Variants of an antibody Fv against a gamma carbonic anhydrase family protein

Target, a gamma carbonic anhydrase family protein: MVQSENIYKFHESIPKLGEDVFLAPGSKIIGDVFIGSNSSIWYNCVLRGDVNFIRVGSNTNIQDGTVVHVSSNGFSATGGGGAPTQIGDNVTIGHNATIHACTINNYSLIGMGAIVLDGAVINEMSFIAAGALVTPKTIVKEEELWAGNPAKYIRKINDKEKKLLLNTPQIYSNLRKQFLKK

Starting Fv: VH: EVQLLESGGGLVQPGGSLRLSCAASGFTFGDYLMSWVRQAPGKGLEWVSSILGDDALIYYADSVKGRFTISRDNSKNTLYLQMNSLRAEDTAVYYCARLYYVTLDDGDNEDVWGQGTTVTVSS VL: QAVLTQPASLSASPGASASLTCTLRSGINLGDDSIYWYQQKPGSPPQYLLRYQSDSEKQQGSGVPSRFSGSKDASANAGILLISGLQSEDEADYYCMIWHSRRGVFGGGTKLTVL

Here is the predicted structure of the unmutated complex.
């Protein structure tokens, strides 16, 4: 019954989960959503796959209060065909982020309070600083740090940032085990 | 002093298997990306595979993907390369290398090469 | 696909300078990537010389003489290894490397002859 408190059907679509996924109380997962194994969706997150689909990989953490949505034709900031939201493996999405109709690739970190808009592509091992606004169709290349409103390229990530991006998914994977208690 | 010493090379028939080992010393082995690089007789260097962490990040050259498996045992400071379905074109000197990309702590970031071990694949 | 191209050979006189190029094929920008350089003498493993990303982000290998230096030519999309004051022991094969999508990419190597 815990899963039914977090899981909402929309039309014929019901969210599907991999093994050992943690859905914290208050999180809401709606419609055409898939979440890969060992991922964690923290408190009061909303993942709404109604007018398009959401895909989340494995070992990914989406932290408290983050909203993930999609777009349909005619409502996209890209001015055309709707876009799903696709989030890879080992991604870290900080608290209170807004993730909308974009692609976020493996081992990337989206800082708390950041906004990532329609058609943006965040490539592998990229770092979006806290509070950054990534505008529509922006392409963040591998291992880049972007910051500001609007977000701009700052530099390649340094060694401390590489460590952070690589270690954080494992930290949250271990933490979710404690919350899952069997 | 950082040292890398490869072993396990030898003569093998096509389709055979070998396991290479690399003993590491002089640094905190588990914190570094470790690589295998090979050099066919009279040819240049070719990157084969790299591993960081226990199993977190593993990458292969297209020429060996599906046939070779890189692994490590951090408790023994040892890097491995399991080579299956060997082909004549796999004939080379295989080097264990610490090629700097990132270290998981604030360690030495200088590249280091082993002496190499020879693999010959022929009938 | 990332491909690094080096001239197959280069000759220079003792005391002169040699400029070894390492060109990343068009369509992939070298940009801020670090370029690694290695020296290899016959019968020996490669040895690390230096890496260069920029004048503020570079590293000389331990024991590598300061007459070895790295730079980039942005217009040619190339890394450069400069060896000044050439000595006979500098005769060797020289390889460049970059990390591209976390995969190592080596150039084909340049055989430097000191005549």
């Amino acid at each position: 019954m815990v899963q039914s408190e977090n899981i909402y059907k929309f039309h014929e679509s019901i969210p599907k989960l991999g093994e050992d996924v943690f859905l914290a109380p208050g999180s809401k997962i709606i419609g055409d959503v898939f979440i890969g194994s060992n991922s964690s969706i923290w408190y009061n997150c909303v993942l709404r796959g109604d007018v398009n689909f959401i895909r989340v990989g494995s070992n990914t953490n989406i932290q408290d209060g983050t909203v993930v949505h999609v777009s349909s034709n005619g409502f996209s900031a890209t001015g055309g065909g709707g876009a799903p939201t696709q989030i890879g493996d080992n991604v870290t999405i900080g608290h209170n982020a807004t993730i909308h109709a974009c692609t976020i690739n493996n081992y990337s970190l989206i800082g708390m309070g950041a906004i990532v808009l329609d058609g943006a592509v965040i490539n592998e091992m990229s770092f979006i600083a806290a509070g950054a606004l990534v505008t529509p169709k922006t392409i963040v290349k591998e291992e880049e740090l972007w910051a500001g409103n609007p977000a701009k390229y700052i530099r390649k990530i340094n060694d401390k940032e590489k460590k952070l991006l690589l270690n954080t998914p494992q930290i949250y994977s271990n933490l979710r085990k404690q919350f899952l208690k069997k | 002093e950082v040292q890398l010493l490869e072993s396990g090379g030898g003569l093998v028939q096509p389709g055979g298997s070998l396991r290479l080992s690399c003993a590491a010393s002089g640094f905190t082995f588990g914190d570094y990306l470790m690589s295998w690089v090979r050099q066919a007789p009279g040819k240049g260097l070719e990157w084969v595979s790299s591993i960081l962490g226990d199993d977190a990040l593993i990458y292969y050259a297209d020429s060996v993907k599906g046939r070779f498996t890189i692994s490590r045992d951090n408790s023994k400071n040892t890097l491995y390369l399991q080579m299956n379905s060997l082909r004549a074109e796999d004939t080379a000197v295989y080097y264990c290398a610490r090629l700097y990309y990132v270290t998981l702590d604030d360690g030495d970031n200088e590249d280091v090469w082993g002496q190499g071990t020879t693999v010959t694949v022929s009938s | 696909q990332a491909v690094l191209t080096q001239p197959a050979s280069l000759s220079a006189s003792p005391g002169a300078s040699a400029s070894l190029t390492c060109t990343l094929r068009s369509g992939i920008n070298l940009g801020d990537d670090s370029i690694y350089w290695y020296q290899q003498k016959p019968g020996s493993p490669p040895q690390y010389l230096l890496r260069y990303q920029s004048d503020s982000e570079k590293q000389q290998g331990s024991g590598v003489p300061s007459r070895f230096s790295g730079s980039k030519d942005a217009s040619a999309n190339a890394g450069i290894l400069l060896i000044s004051g050439l000595q006979s022991e500098d005769e060797a094969d020289y390889y460049c490397m970059i990390w591209h999508s976390r995969r190592g990419v080596f150039g084909g190597g340049t055989k430097l002859t000191v005549l």

The site on the target combined a helical stretch (D159, K162, K163, L166), strand residues (Y153, K156) and loops bearing Y107, M125 and the acidic E124, E142 and E143. In the starting model, CDR-H3 lay along the helix, with heavy-chain Y100 hydrogen-bonded to target D159 and heavy-chain Y101 reaching across to target E143. CDR-H2 met target L166 and Y107, CDR-L1 met the strand residues, and CDR-L3 faced the glutamates.

The structures and binding outcomes here are all predictions, with no experimental measurements behind them. Residues are numbered sequentially along each chain, without an antibody numbering scheme. Each round was compared with the parent sequence, meaning the best design up to that point.

Round 1. Heavy-chain V102→Q appeared to impair predicted binding severely. In the parent sequence, this CDR-H3 valine rested against target K162, K163 and L166, whereas the glutamine variant could not be placed reliably on the target. The lysine stems and the leucine offer a nonpolar surface, which probably suited a compact hydrocarbon better than a longer polar amide. Valine stayed.

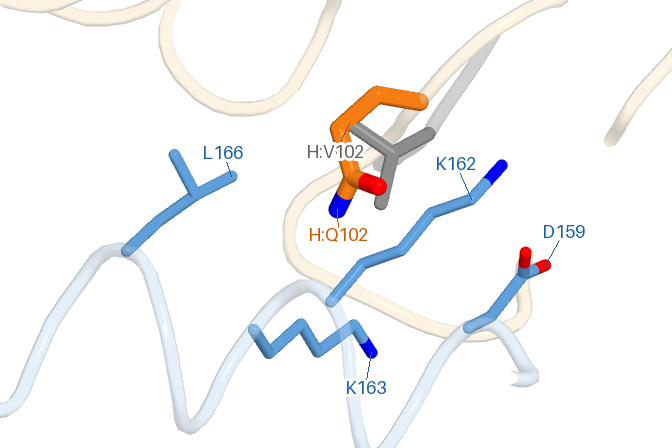
Heavy-chain V102→Q laid onto the parent pose, with the old side chain in gray, the new one in orange and target D159, K162, K163 and L166 in blue. Throughout, dashed lines are the polar contacts of just the one model drawn; the text follows the consensus of the predictions, so the two can differ.

Round 2. Incorporating heavy-chain L52→T was predicted to reduce affinity sharply. The leucine, in CDR-H2, had made a hydrophobic contact with target L166, and no dependable complex emerged with threonine. The shorter, more polar side chain may have been unable to cover that leucine. The mutation was dropped.

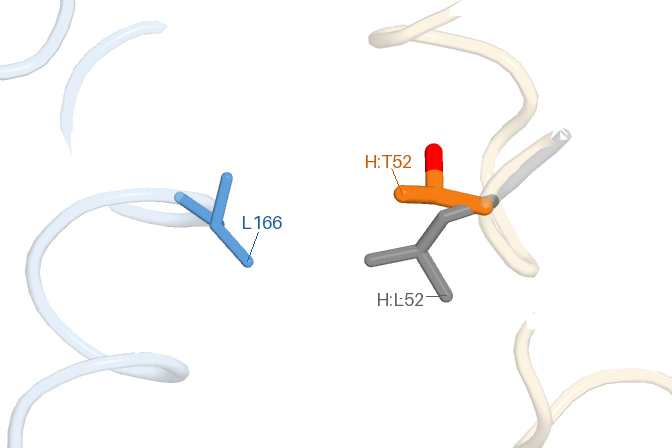
Heavy-chain L52→T laid onto the parent pose, beside target L166.

Round 3. In the heavy-chain G53→L variant, predicted recognition of the target was better than in the parent sequence. Glycine at this CDR-H2 position had no consistent contact, while leucine just grazed target Y107. A little extra nonpolar surface beside the ring may have helped, although so light a contact is a thin explanation, and a backbone hydrogen bond between heavy-chain D105 and target K163 was lost. The mutation was carried forward.

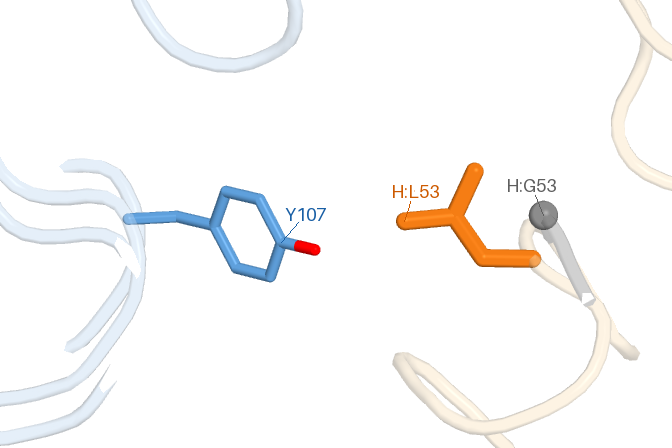
Heavy-chain G53→L near target Y107, with the previous binder laid onto the new pose.

Round 4. Binding was modelled for heavy-chain T103→Y, which hurt it badly. The CDR-H3 threonine had only brushed target K163, yet the tyrosine variant had no trustworthy bound structure. The loss of that contact hardly accounts for the result; the large ring may have crowded the helix or changed the shape of the loop. Threonine was retained.

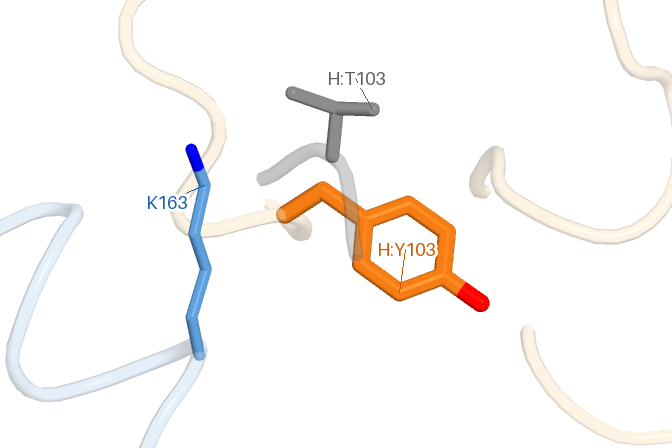
Heavy-chain T103→Y laid onto the parent pose, beside target K163.

Round 5. Computed affinity following light-chain R102→Y fell far below that of the parent sequence. This CDR-L3 arginine had lain against target E124 and M125 and formed salt bridges with target E124, E142 and E143. The tyrosine variant could not be positioned with confidence. A neutral ring cannot balance a cluster of carboxylates, so the loss of charge was a likely cause. Arginine stayed.

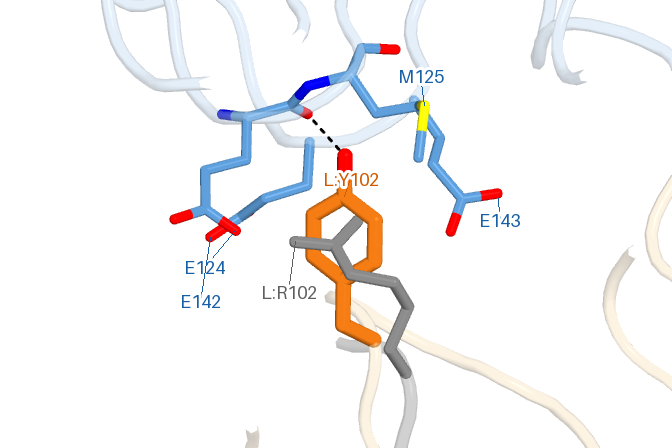
Light-chain R102→Y with target E124, M125, E142 and E143.

Round 6. Light-chain D32→K was flagged for a large predicted loss of affinity. The CDR-L1 aspartate had hydrogen-bonded to target Y153 and sat against target K156, and with lysine the binding mode was left uncertain. Reversing the charge beside a target lysine could have introduced repulsion while also removing the hydrogen-bond acceptor. The parent sequence was unchanged.

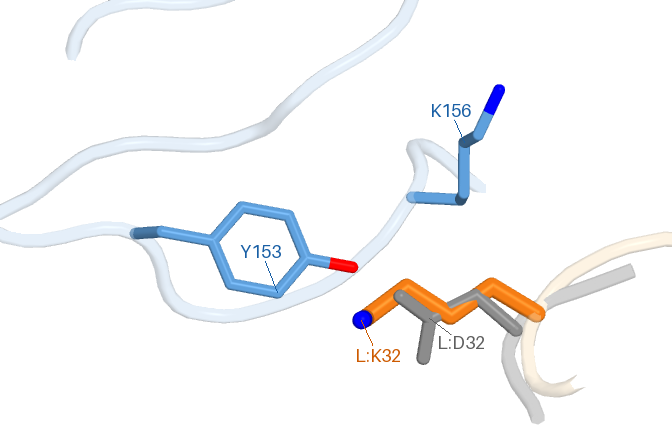
Light-chain D32→K with target Y153 and K156.

Round 7. Light-chain D32→W appeared to weaken modelled binding greatly. No reliable complex was obtained to show what replaced the aspartate's contacts with target Y153 and K156. Since tryptophan is neutral, repulsion alone could not explain both results at this position. A need for a small, acidic side chain would fit both, and aspartate was kept.

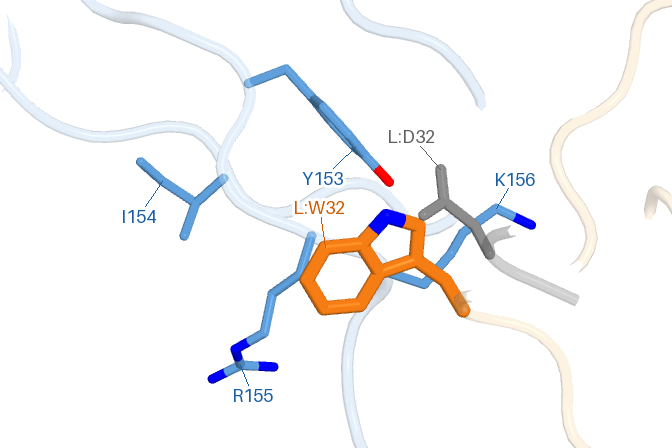
Light-chain D32→W with target Y153, I154, R155 and K156.

Round 8. Incorporating heavy-chain V102→G lowered the expected affinity steeply. Valine leaned on target K162 in the parent sequence, and the glycine variant found no convincing fit. Removing the side chain presumably gave up that packing and may have loosened CDR-H3. Together with the glutamine result, this suggested that both size and nonpolar character mattered. The mutation was discarded.

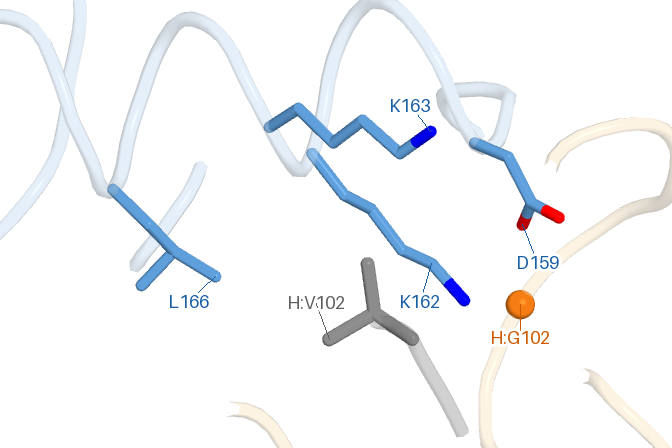
Heavy-chain V102→G laid onto the parent pose, with target D159, K162, K163 and L166.

Round 9. In the heavy-chain D31→N variant, computed recognition of the target improved over the parent sequence. Neither residue at this CDR-H1 position made a persistent contact with the target, so the contacts did not explain the gain. The exchange removed a negative charge with little change of shape, leaving an indirect electrostatic or conformational effect as a possibility. It joined heavy-chain G53→L in the parent sequence.

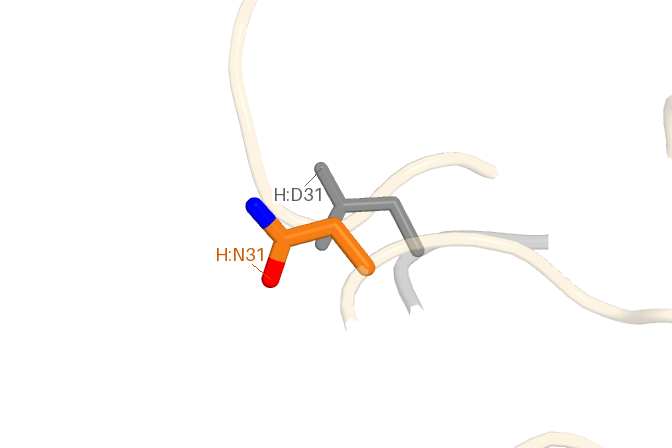
Heavy-chain D31→N, with no target residue close enough to be drawn.

Round 10. Binding was evaluated for light-chain R102→H, which hurt it in the prediction. Histidine hydrogen-bonded to target E124 and E143 and lay against target M125, E142 and E143, but the arginine's salt bridges were gone. Light-chain E57 also came close to the like-charged target D159. Histidine is shorter and mostly neutral, so its hydrogen bonds probably made up only part of the loss, consistent with a milder setback than tyrosine's. Arginine was again retained.

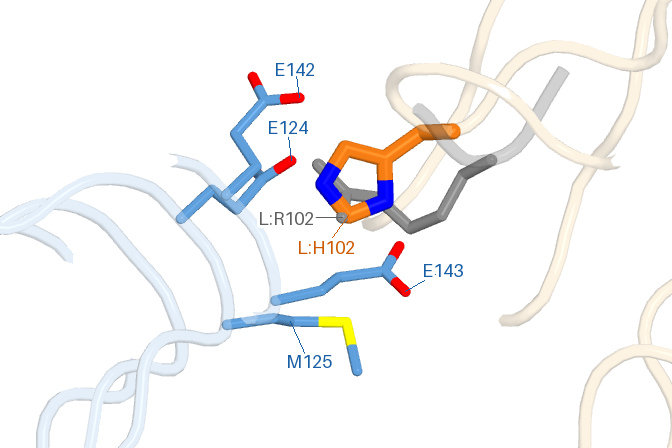
Light-chain R102→H with target E124, M125, E142 and E143.

Round 11. Predicted affinity following light-chain H100→E increased relative to the parent sequence. Neither histidine nor glutamate at this CDR-L3 position engaged the target consistently, and the changes lay elsewhere. Heavy-chain L53 settled against target Y107, heavy-chain L57 against target E124 and light-chain S101 against target E142, while heavy-chain V102 lost its packing with target L166. The mutation may therefore have acted by adjusting how the loops were seated. It was carried forward with the earlier two.

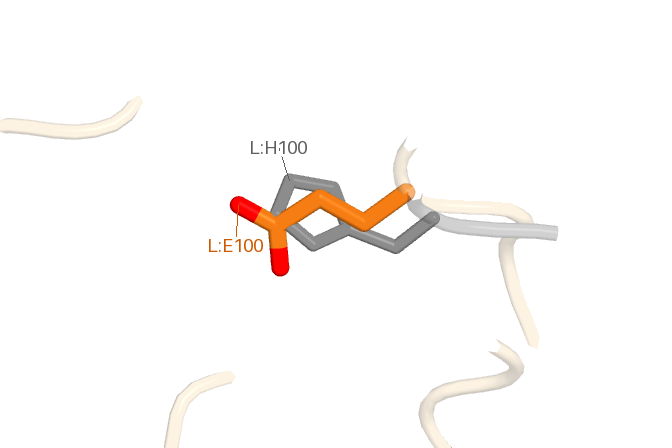
Light-chain H100→E, with no target residue near enough to be shown.

Round 12. Heavy-chain L104→V drew a flag for a predicted affinity loss. The CDR-H3 leucine had rested on target L166, whereas valine only skimmed target K163 and N167. The backbone hydrogen bond between heavy-chain D105 and target K163, present again in this parent sequence, also disappeared. Both side chains are hydrophobic, so leucine's longer reach was probably what counted. Leucine stayed.

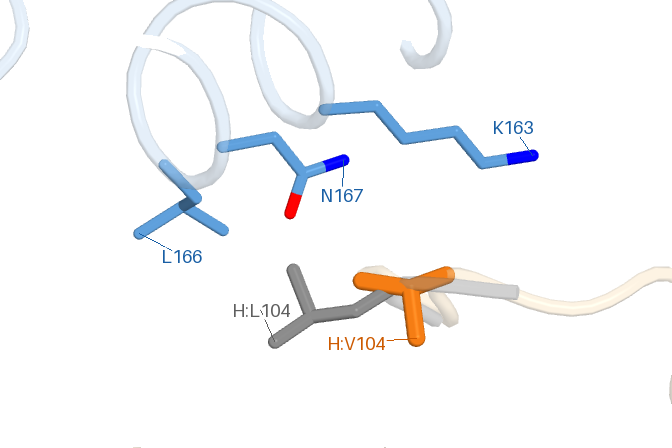
Heavy-chain L104→V with target K163, L166 and N167.

Round 13. Heavy-chain A56→I appeared to have essentially no effect on predicted binding. Alanine in CDR-H2 had made only glancing contact with target Y107, and isoleucine fitted against both Y107 and target D89. Any benefit from covering the ring may have been offset by placing hydrocarbon beside a carboxylate. The mutation was not adopted.

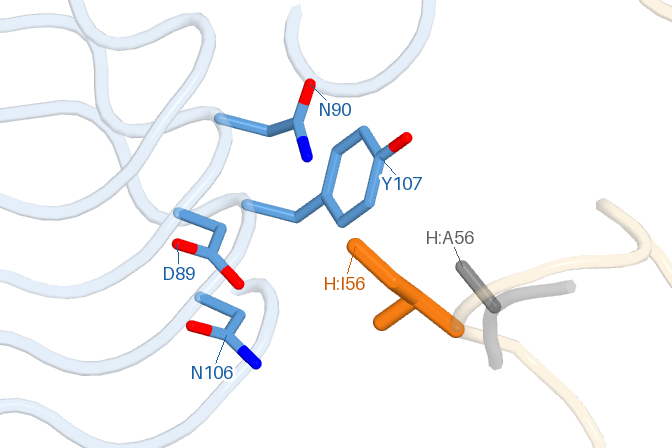
Heavy-chain A56→I with target D89, N90, N106 and Y107.

Round 14. Incorporating light-chain D32→V cut computed affinity heavily. In this parent sequence the aspartate only lightly touched target Y153, R155 and K156, and valine packed against K156. Heavy-chain L104 gained a backbone hydrogen bond to target N167, and heavy-chain D106 a salt bridge to target K163. However, target E142 lost its packing with light-chain S101 and its salt bridge with light-chain R103, and target E124 lost its packing with heavy-chain L57. As with lysine and tryptophan, removing the carboxylate near basic target residues was the likely problem, here perhaps also unsettling the fit at the acidic loops. Aspartate remained.

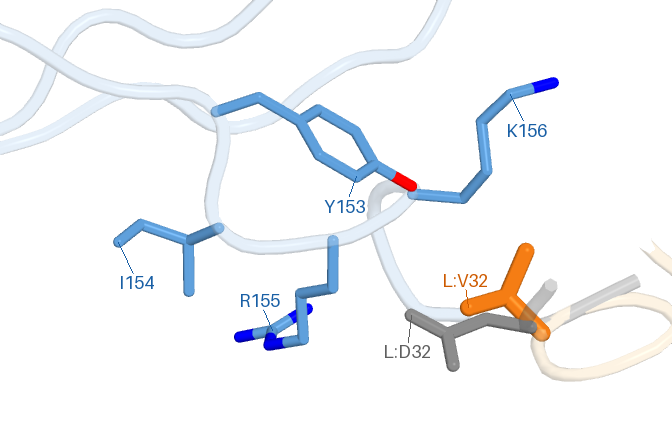
Light-chain D32→V with target Y153, I154, R155 and K156.

Round 15. In the heavy-chain L52→H variant, modelled recognition was far poorer than in the parent sequence. Histidine still lay against target L166, which heavy-chain V102 now also reached, and heavy-chain A56 gained a backbone hydrogen bond to target N106. Backbone hydrogen bonds from heavy-chain Y101 to target K162 and from heavy-chain D105 to target K163 were lost, as was the packing of light-chain S101 against target E142. Taken with threonine, this suggested that a polar residue was a poor substitute here even when it reached the target leucine. The mutation was dropped.

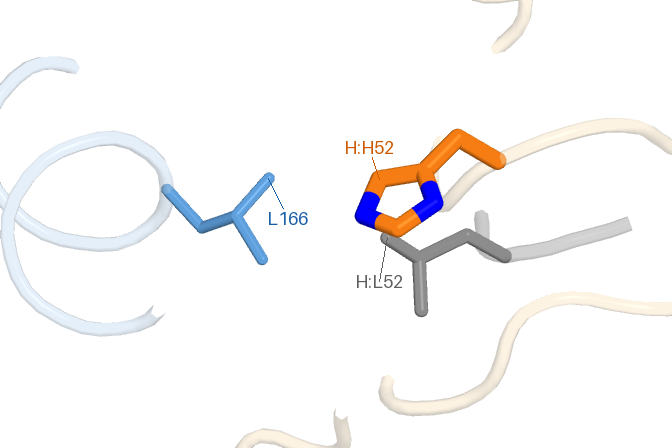
Heavy-chain L52→H beside target L166.

Round 16. Binding was computed for heavy-chain V102→E, which hurt it severely. Valine had sat against target K162, and the glutamate variant yielded no credible bound arrangement. Although the nearby target lysines might seem to invite an acid, this position probably needed to meet the hydrocarbon part of a lysine, and target D159 could have repelled the new charge. Valine was kept.

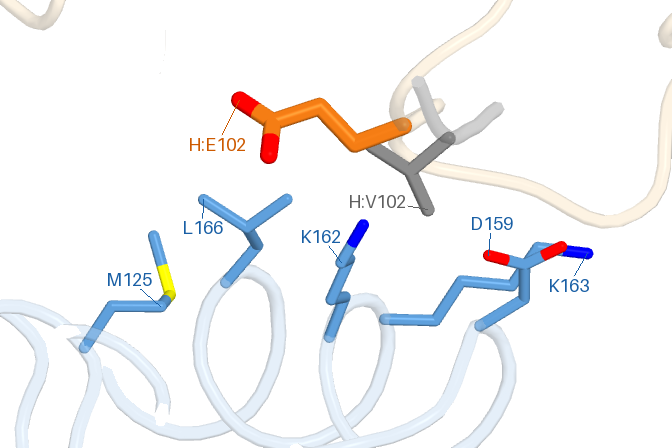
Heavy-chain V102→E with target M125, D159, K162, K163 and L166.

The best design overall was the round 11 variant, which carried heavy-chain G53→L, heavy-chain D31→N and light-chain H100→E. It ranked far above the starting Fv in predicted binding, and its interface was modelled with confidence.

Final Fv: VH: EVQLLESGGGLVQPGGSLRLSCAASGFTFGNYLMSWVRQAPGKGLEWVSSILLDDALIYYADSVKGRFTISRDNSKNTLYLQMNSLRAEDTAVYYCARLYYVTLDDGDNEDVWGQGTTVTVSS VL: QAVLTQPASLSASPGASASLTCTLRSGINLGDDSIYWYQQKPGSPPQYLLRYQSDSEKQQGSGVPSRFSGSKDASANAGILLISGLQSEDEADYYCMIWESRRGVFGGGTKLTVL

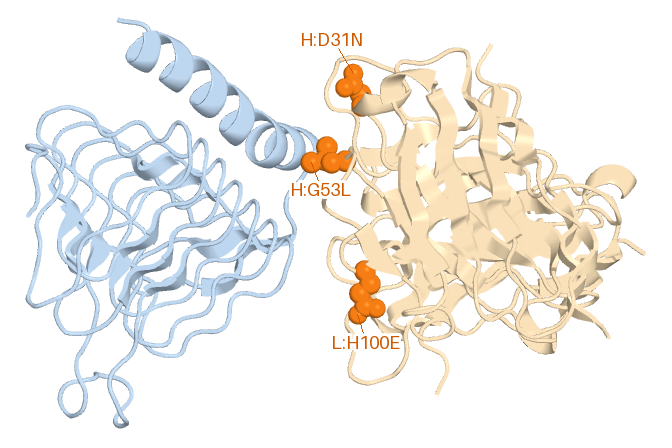
The whole final complex, with the target in pale blue, the binder in pale orange and the side chains that differ from the start as orange spheres.

Against the target's helix, the predictions favored aliphatic side chains of a particular size: heavy-chain L52 and L104 on target L166, and heavy-chain V102 on target K162. Hydrogen bonds surrounded this packing, linking heavy-chain Y100 to target D159, heavy-chain Y101 to target E143 and K162, and heavy-chain D105 to target K163, although those binder positions were not varied. Beside target Y107, leucine was preferred to glycine at heavy-chain position 53, where it joined heavy-chain L57.

At the target's E124, E142 and E143, the predictions favored the long, positively charged light-chain R102, accompanied by a salt bridge from light-chain R103 and a hydrogen bond from heavy-chain Y59. Near target Y153 and K156, they favored the small, acidic light-chain D32 over basic, aromatic and aliphatic replacements. Heavy-chain N31 and light-chain E100 were preferred despite having no stable contact of their own.

The changes to avoid, by these predictions, were polar or smaller residues at the aliphatic positions facing the helix, a bulky ring at heavy-chain position 103, and removal of the charge at light-chain position 32 or 102.